Substitutions in a minibinder against a DddA-like deaminase toxin

The surface covered by the binder is a patch of β-strands and adjoining loops, offering backbone for hydrogen bonding alongside aromatic and aliphatic side chains. It belongs to a DddA-like double-stranded DNA deaminase toxin from an unclassified Streptomyces, and the sequence may represent one domain.

Target: MTWHPTNKITIYGWSTKRVTTGRIFDSSGNAIHDEMEAGDSSDLVEATDKYLRKHGAPINPRAARYPASQHVEAQYAMWMRQNGVNDATVVMNNSEGVCGGMYGYRNAIREILPEGSAMTVWYLGATEPAVIPGKAAAP

Starting binder, 83 residues: EKLKFEIDLSNKDIEEIISILKGKEDLNVKARKFKEIFRKSFKSKGIKARKINNFVFSILFIEKSAKKPSSSFKSLLKKVKKQ

All structures are computed, and every verdict on binding is a prediction from them, not a measurement.

The binder's strand pairs with the target's backbone from Asn7 to Gly13, while its second and third helices cover target Phe25, Val91, Trp122 and Leu124. Each trial alters the binder and is compared with the parent sequence, the best design up to that point.

Trial 1. With p.Leu3Trp/p.Phe61Asn, the modelled interface deteriorates. In the parent, Leu3 of the binder's strand pairs with the backbone of target Gly13, and Phe61 in the third helix rests on target Phe25 and Val91. The variant cannot be placed reliably, so its contacts are unknown. A small amide plausibly suits that hydrophobic patch poorly, but the bulky tryptophan may also contribute.

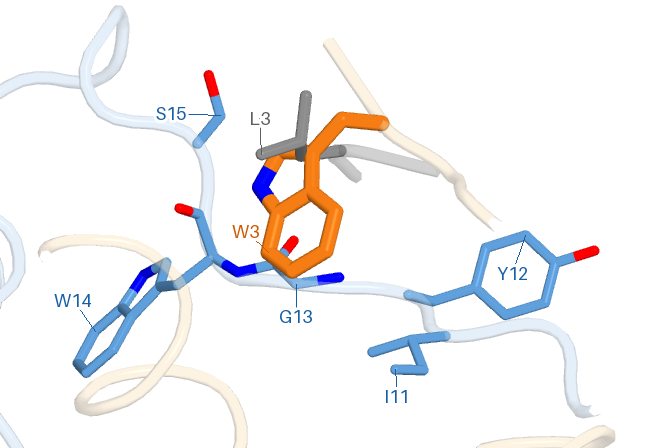
p.Leu3Trp, overlaid on the parent's pose near target Ile11 to Ser15, with the old side chain gray, the new one orange and target residues blue. Only one of the repeated predictions is pictured each time, with dashes for its possible hydrogen bonds; a bond that most other predictions lack is treated as absent in the text.

Trial 2. The p.Glu1Tyr/p.Arg32Glu variant is predicted to bind worse. Terminal Tyr1 gains backbone pairing with target Thr16. In the second helix, however, Arg32 gives up packing on target Trp122 and Pro129 and a salt bridge to Glu128. Its replacement puts one negative charge beside another, a likely cost.

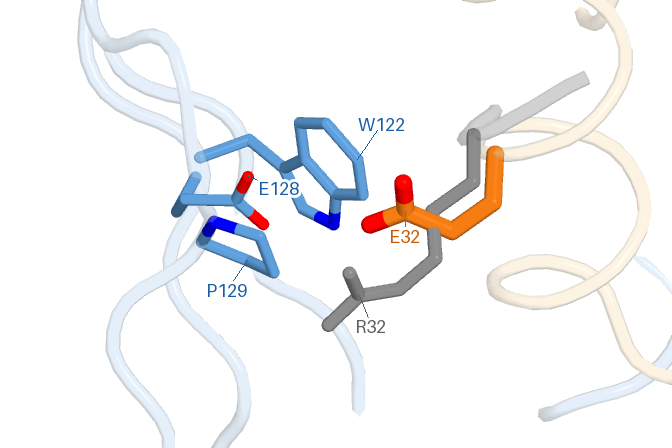
p.Arg32Glu with target Trp122, Glu128 and Pro129.

Trial 3. Together, p.Ile7Val/p.Ala49Glu/p.Ser58Asn improve the modelled interface, and all are carried forward. Val7 keeps the strand's pairing with target Ile9 but no longer reaches Ile11. Asn58, in the third helix, now packs against that target isoleucine while retaining serine's hydrogen bond to the Tyr12 backbone. Loop residue Glu49 reaches target Thr127, where alanine had no lasting contact. The longer side chains may more than repay the shortened one.

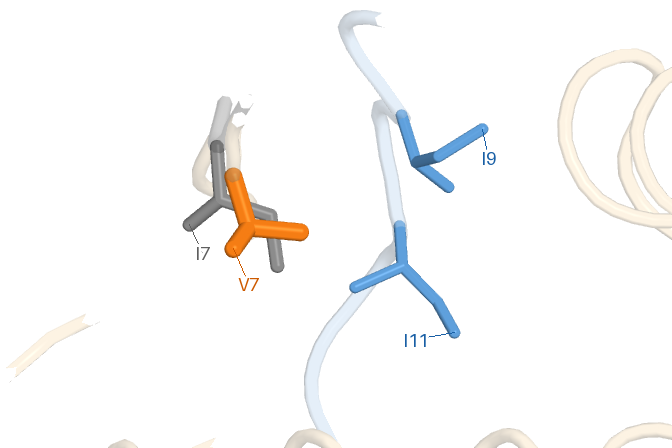
p.Ile7Val with target Ile9 and Ile11.

Trial 4. Predicted binding is far worse for p.Phe5Tyr/p.Leu27Tyr/p.Arg50Leu, and no dependable pose emerges. In the parent, Phe5 pairs with target Ile11, Leu27 in the second helix fits against target Phe25, Gly29 and Thr89, and loop residue Arg50 hydrogen-bonds to target Ser95 and lies on Leu124. Crowding by tyrosine and loss of arginine's polar tip are possible causes that cannot be separated.

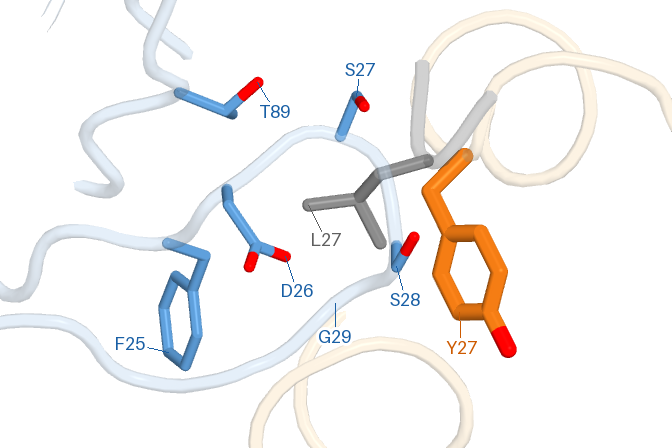
p.Leu27Tyr with target Phe25 to Gly29 and Thr89.

Trial 5. Under p.Glu6Leu/p.Leu9Thr/p.Asn11His, the modelled interface deteriorates sharply. The parent's Glu6 lies against target Thr10, while Leu9 at the strand's end and Asn11 in the first helix both hydrogen-bond to target Asn7. The variant's position is uncertain, but changing these neighbours together may unsettle the junction of strand and helix.

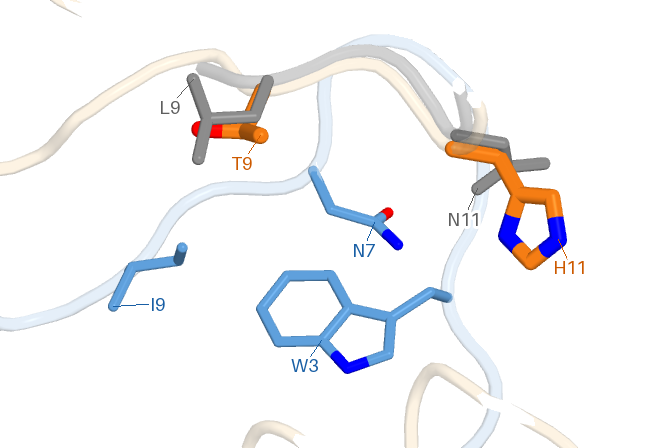
p.Leu9Thr/p.Asn11His with target Trp3, Asn7 and Ile9.

Trial 6. The combination p.Lys2Arg/p.Leu27Ile/p.Lys81Ser is predicted to bind better and becomes the parent sequence. Arg2 lies against target Tyr12, a contact lysine did not sustain, and its flat, charged group is chemically suited to an aromatic neighbour. Ile27 preserves backbone pairing with target Ser27 and packs on Ser27 and Gly29, leaving Phe25 and Thr89. Position 81, in the fourth helix, has no persistent target contact either way. The gain comes even though binder Arg32 loses its salt bridge.

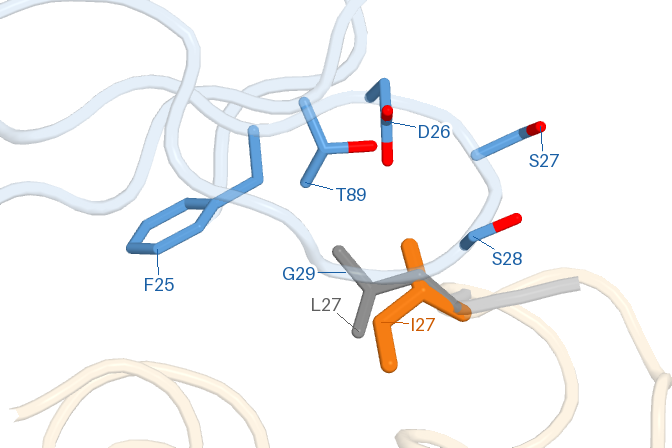
p.Leu27Ile with target Phe25 to Gly29 and Thr89.

Trial 7. Introducing p.Asn54Val/p.Phe55Pro/p.Lys78Leu makes predicted binding far worse. In the third helix, position 54 shifts from target Leu124 to Gly13, and Pro55 still meets target Ile11, as phenylalanine did. Position 78 remains out of steady contact. Proline lacks a backbone NH and may distort the helix, though its effect is not isolated.

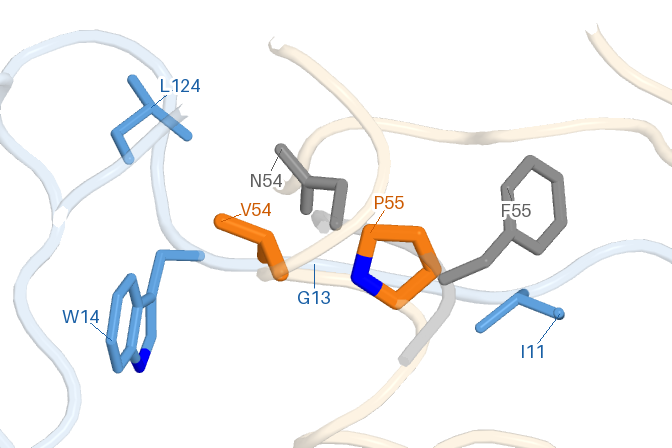
p.Asn54Val/p.Phe55Pro with target Ile11, Gly13, Trp14 and Leu124.

Trial 8. The modelled interface deteriorates with p.Lys35Gln/p.Arg50Lys. Gln35, in the second helix, stays on target Trp122 but loses lysine's hydrogen bond to the Thr127 backbone. Lys50 exchanges arginine's contacts with target Ser95 and Leu124 for packing and backbone pairing at Gly125. Salt bridges gained elsewhere apparently fail to offset the weaker hold on this loop.

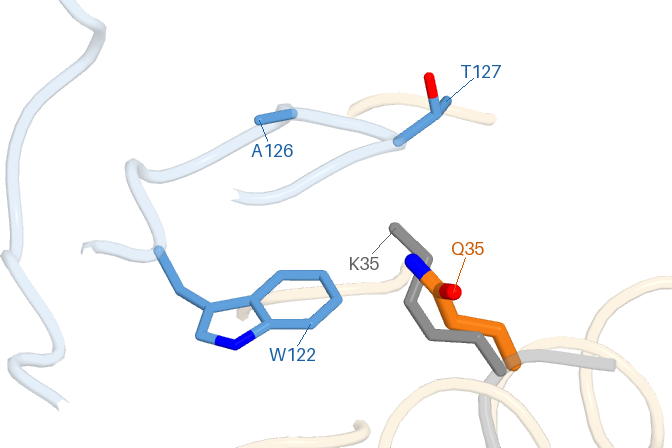
p.Lys35Gln with target Trp122, Ala126 and Thr127.

Trial 9. For p.Asp26Ser/p.Arg32Lys, the prediction is worse binding. Loop position 26 only grazes target Ser27 before and after. Lys32 keeps the positive charge and the packing on target Trp122, and adds Pro129. Binder Ile62 loses touch with target Arg23, but the contacts offer no clear explanation.

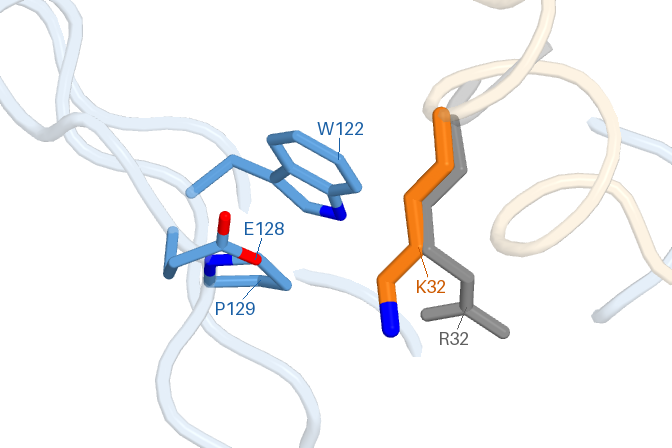
p.Arg32Lys with target Trp122, Glu128 and Pro129.

Trial 10. A large deterioration of the modelled interface follows p.Lys35Gln/p.Arg50Lys/p.Phe61Met. Gln35 keeps its bond to target Thr127 this time, while Lys50 merely brushes Gly125. Met61 retains target Val91 but trades Phe25 and Thr89 for Trp14 and Arg23, and binder Ile27 loses its pairing with target Ser27. Only the methionine distinguishes this variant from trial 8, so it appears costly in this background, perhaps by shifting how the helices sit.

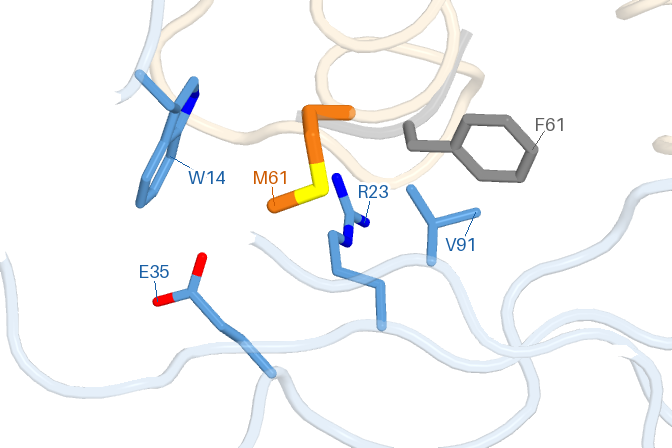
p.Phe61Met, with the parent laid onto the new pose, near target Trp14, Arg23, Glu35 and Val91.

Trial 11. The pair p.Phe5Ile/p.Asn53Pro is predicted to bind worse. Ile5 maintains backbone pairing with target Ile11 and moves its packing from Gly13 to Ile11. Asn53, at the start of the third helix, had hydrogen-bonded to the backbone of target Tyr123, Leu124 and Ala126. Proline has no amide side chain to replace those bonds and scarcely reaches the loop, making this the likelier loss.

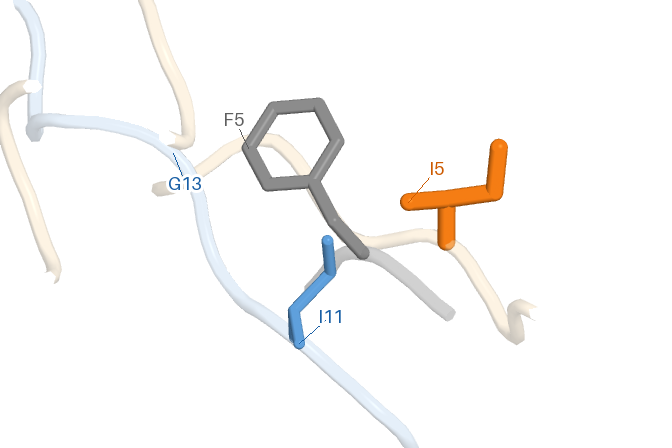
p.Phe5Ile with target Ile11 and Gly13.

Trial 12. With p.Phe5Trp/p.Asn28Trp, the modelled interface deteriorates greatly and the complex has no trustworthy arrangement. The parent's Phe5 lies by target Ile11 and Gly13. Its Asn28, in the second helix, hydrogen-bonds to target Thr89 and Trp122 and sits against Thr120. An indole probably cannot reproduce this compact polar fit, though either tryptophan could cause crowding.

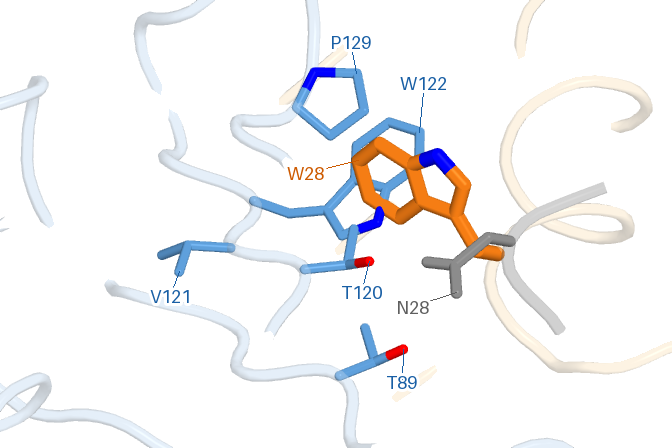
p.Asn28Trp, overlaid on the parent's pose near target Thr89, Thr120, Trp122 and Pro129.

Trial 13. Binding is expected to be worse for p.Phe61Trp/p.Glu63Leu/p.Lys79Tyr. Trp61 keeps target Phe25 but loses Thr89 and Val91, suggesting that the larger ring fits less deeply. Nearby, Leu63 gives up glutamate's marginal contact with target Ile11 and Tyr12. Position 79, in the fourth helix, engages the target steadily in neither design.

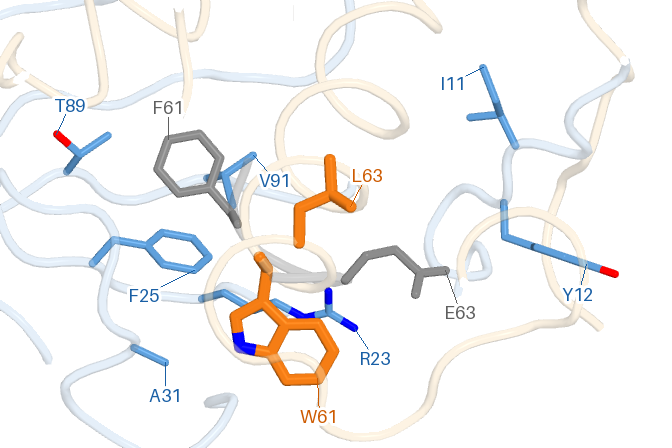
p.Phe61Trp/p.Glu63Leu with target Ile11, Tyr12, Arg23, Phe25, Thr89 and Val91.

Trial 14. The substitutions p.Arg50Leu/p.Lys64Tyr/p.Lys79Asn cause the modelled interface to deteriorate. Leu50 still covers target Leu124 but cannot hydrogen-bond to Ser95, and binder Asn53 loses its bond to the Leu124 backbone. Tyr64, in the third helix, packs on target Gly29 where lysine skimmed Ser28, and Asn79 makes no lasting contact. Hydrophobic packing alone may be insufficient at position 50.

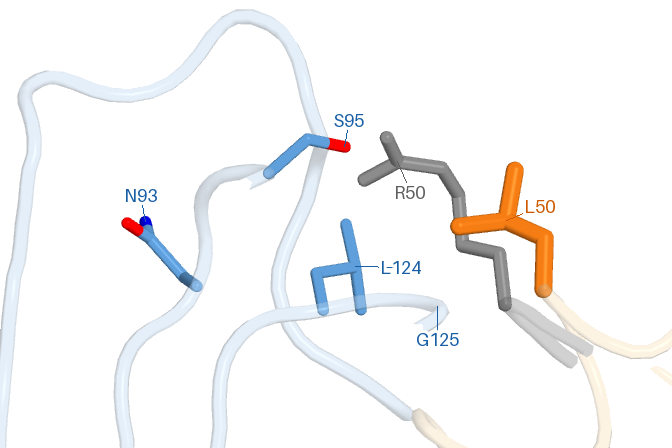
p.Arg50Leu with target Asn93, Ser95, Leu124 and Gly125.

Trial 15. The p.Asn54Val/p.Phe61Met variant is predicted to bind far better, and both substitutions enter the parent sequence. Val54 leaves target Leu124 for Trp14, setting a nonpolar side chain against the indole. Flexible Met61 keeps target Phe25 and exchanges Thr89 and Val91 for Arg23. The strand pairing also lengthens, with binder Glu1 bonding to target Thr16 and binder Leu3 to target Trp14. Each substitution appeared in a much poorer variant, in trials 7 and 10, so the benefit seems to depend on context, possibly on their reseating the third helix together.

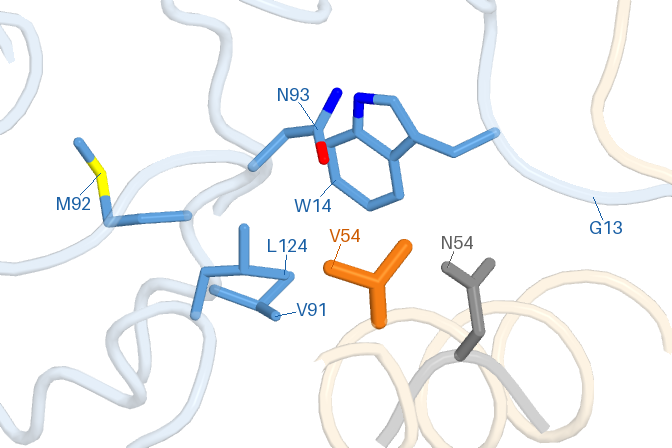
p.Asn54Val with target Gly13, Trp14, Val91, Asn93 and Leu124.

Trial 16. On introducing p.Glu1His/p.Leu3Phe/p.Ile14Val, the modelled interface deteriorates. His1 bonds to target Ser15 in place of Thr16. Phe3 keeps its contacts with target Gly13 and Thr16 but loses backbone pairing with Trp14. Val14, in the first helix, touches target Asn7 as isoleucine did. Fraying of the newly extended strand is a reasonable explanation.

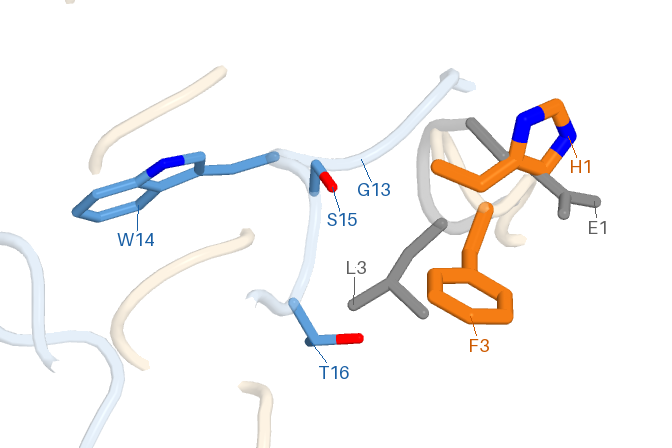
p.Glu1His/p.Leu3Phe with target Gly13 to Thr16.

The best design is that of trial 15, which has a confidently modelled interface and is predicted to bind far better than the start. It carries p.Lys2Arg/p.Ile7Val/p.Leu27Ile/p.Ala49Glu/p.Asn54Val/p.Ser58Asn/p.Phe61Met/p.Lys81Ser.

Final binder: ERLKFEVDLSNKDIEEIISILKGKEDINVKARKFKEIFRKSFKSKGIKERKINVFVFNILMIEKSAKKPSSSFKSLLKKVSKQ

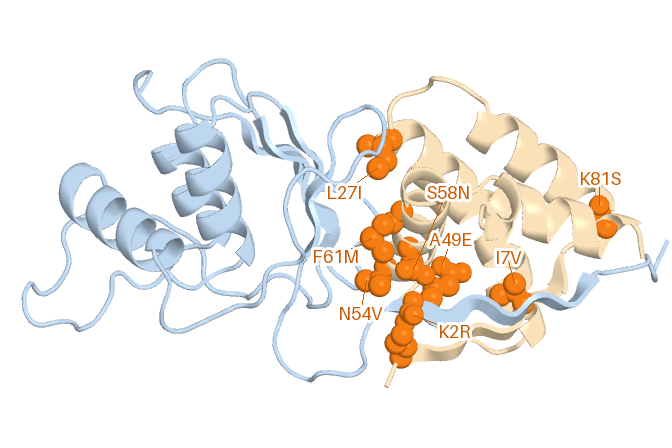
The final complex, with the target pale blue, the binder pale orange and side chains that differ from the start as orange spheres.

The predictions favor a binder whose residues 1, 3, 5, 7 and 9 pair with the target's backbone from Thr16 to Asn7, with Asn11 securing one end. They favor nonpolar side chains over the exposed sheet: binder Ile27 and Phe57 at target Phe25, Phe55 at target Ile11, and Val54 together with Met61 at target Trp14, Arg23 and Phe25. Compact amides suit binder positions 28, 53 and 58, where they hydrogen-bond to the target. Long, positive side chains suit the region from target Trp122 to Glu128, with arginine at binder positions 32 and 50 and lysine at 35.

The predictions disfavor a negative charge facing target Glu128, proline at binder positions 53 or 55, larger aromatics at 3, 5, 27, 28 or 61, and a small polar residue at 61. Because substitutions were tested in groups, these preferences are inferences about combinations and may change with the neighbouring residues.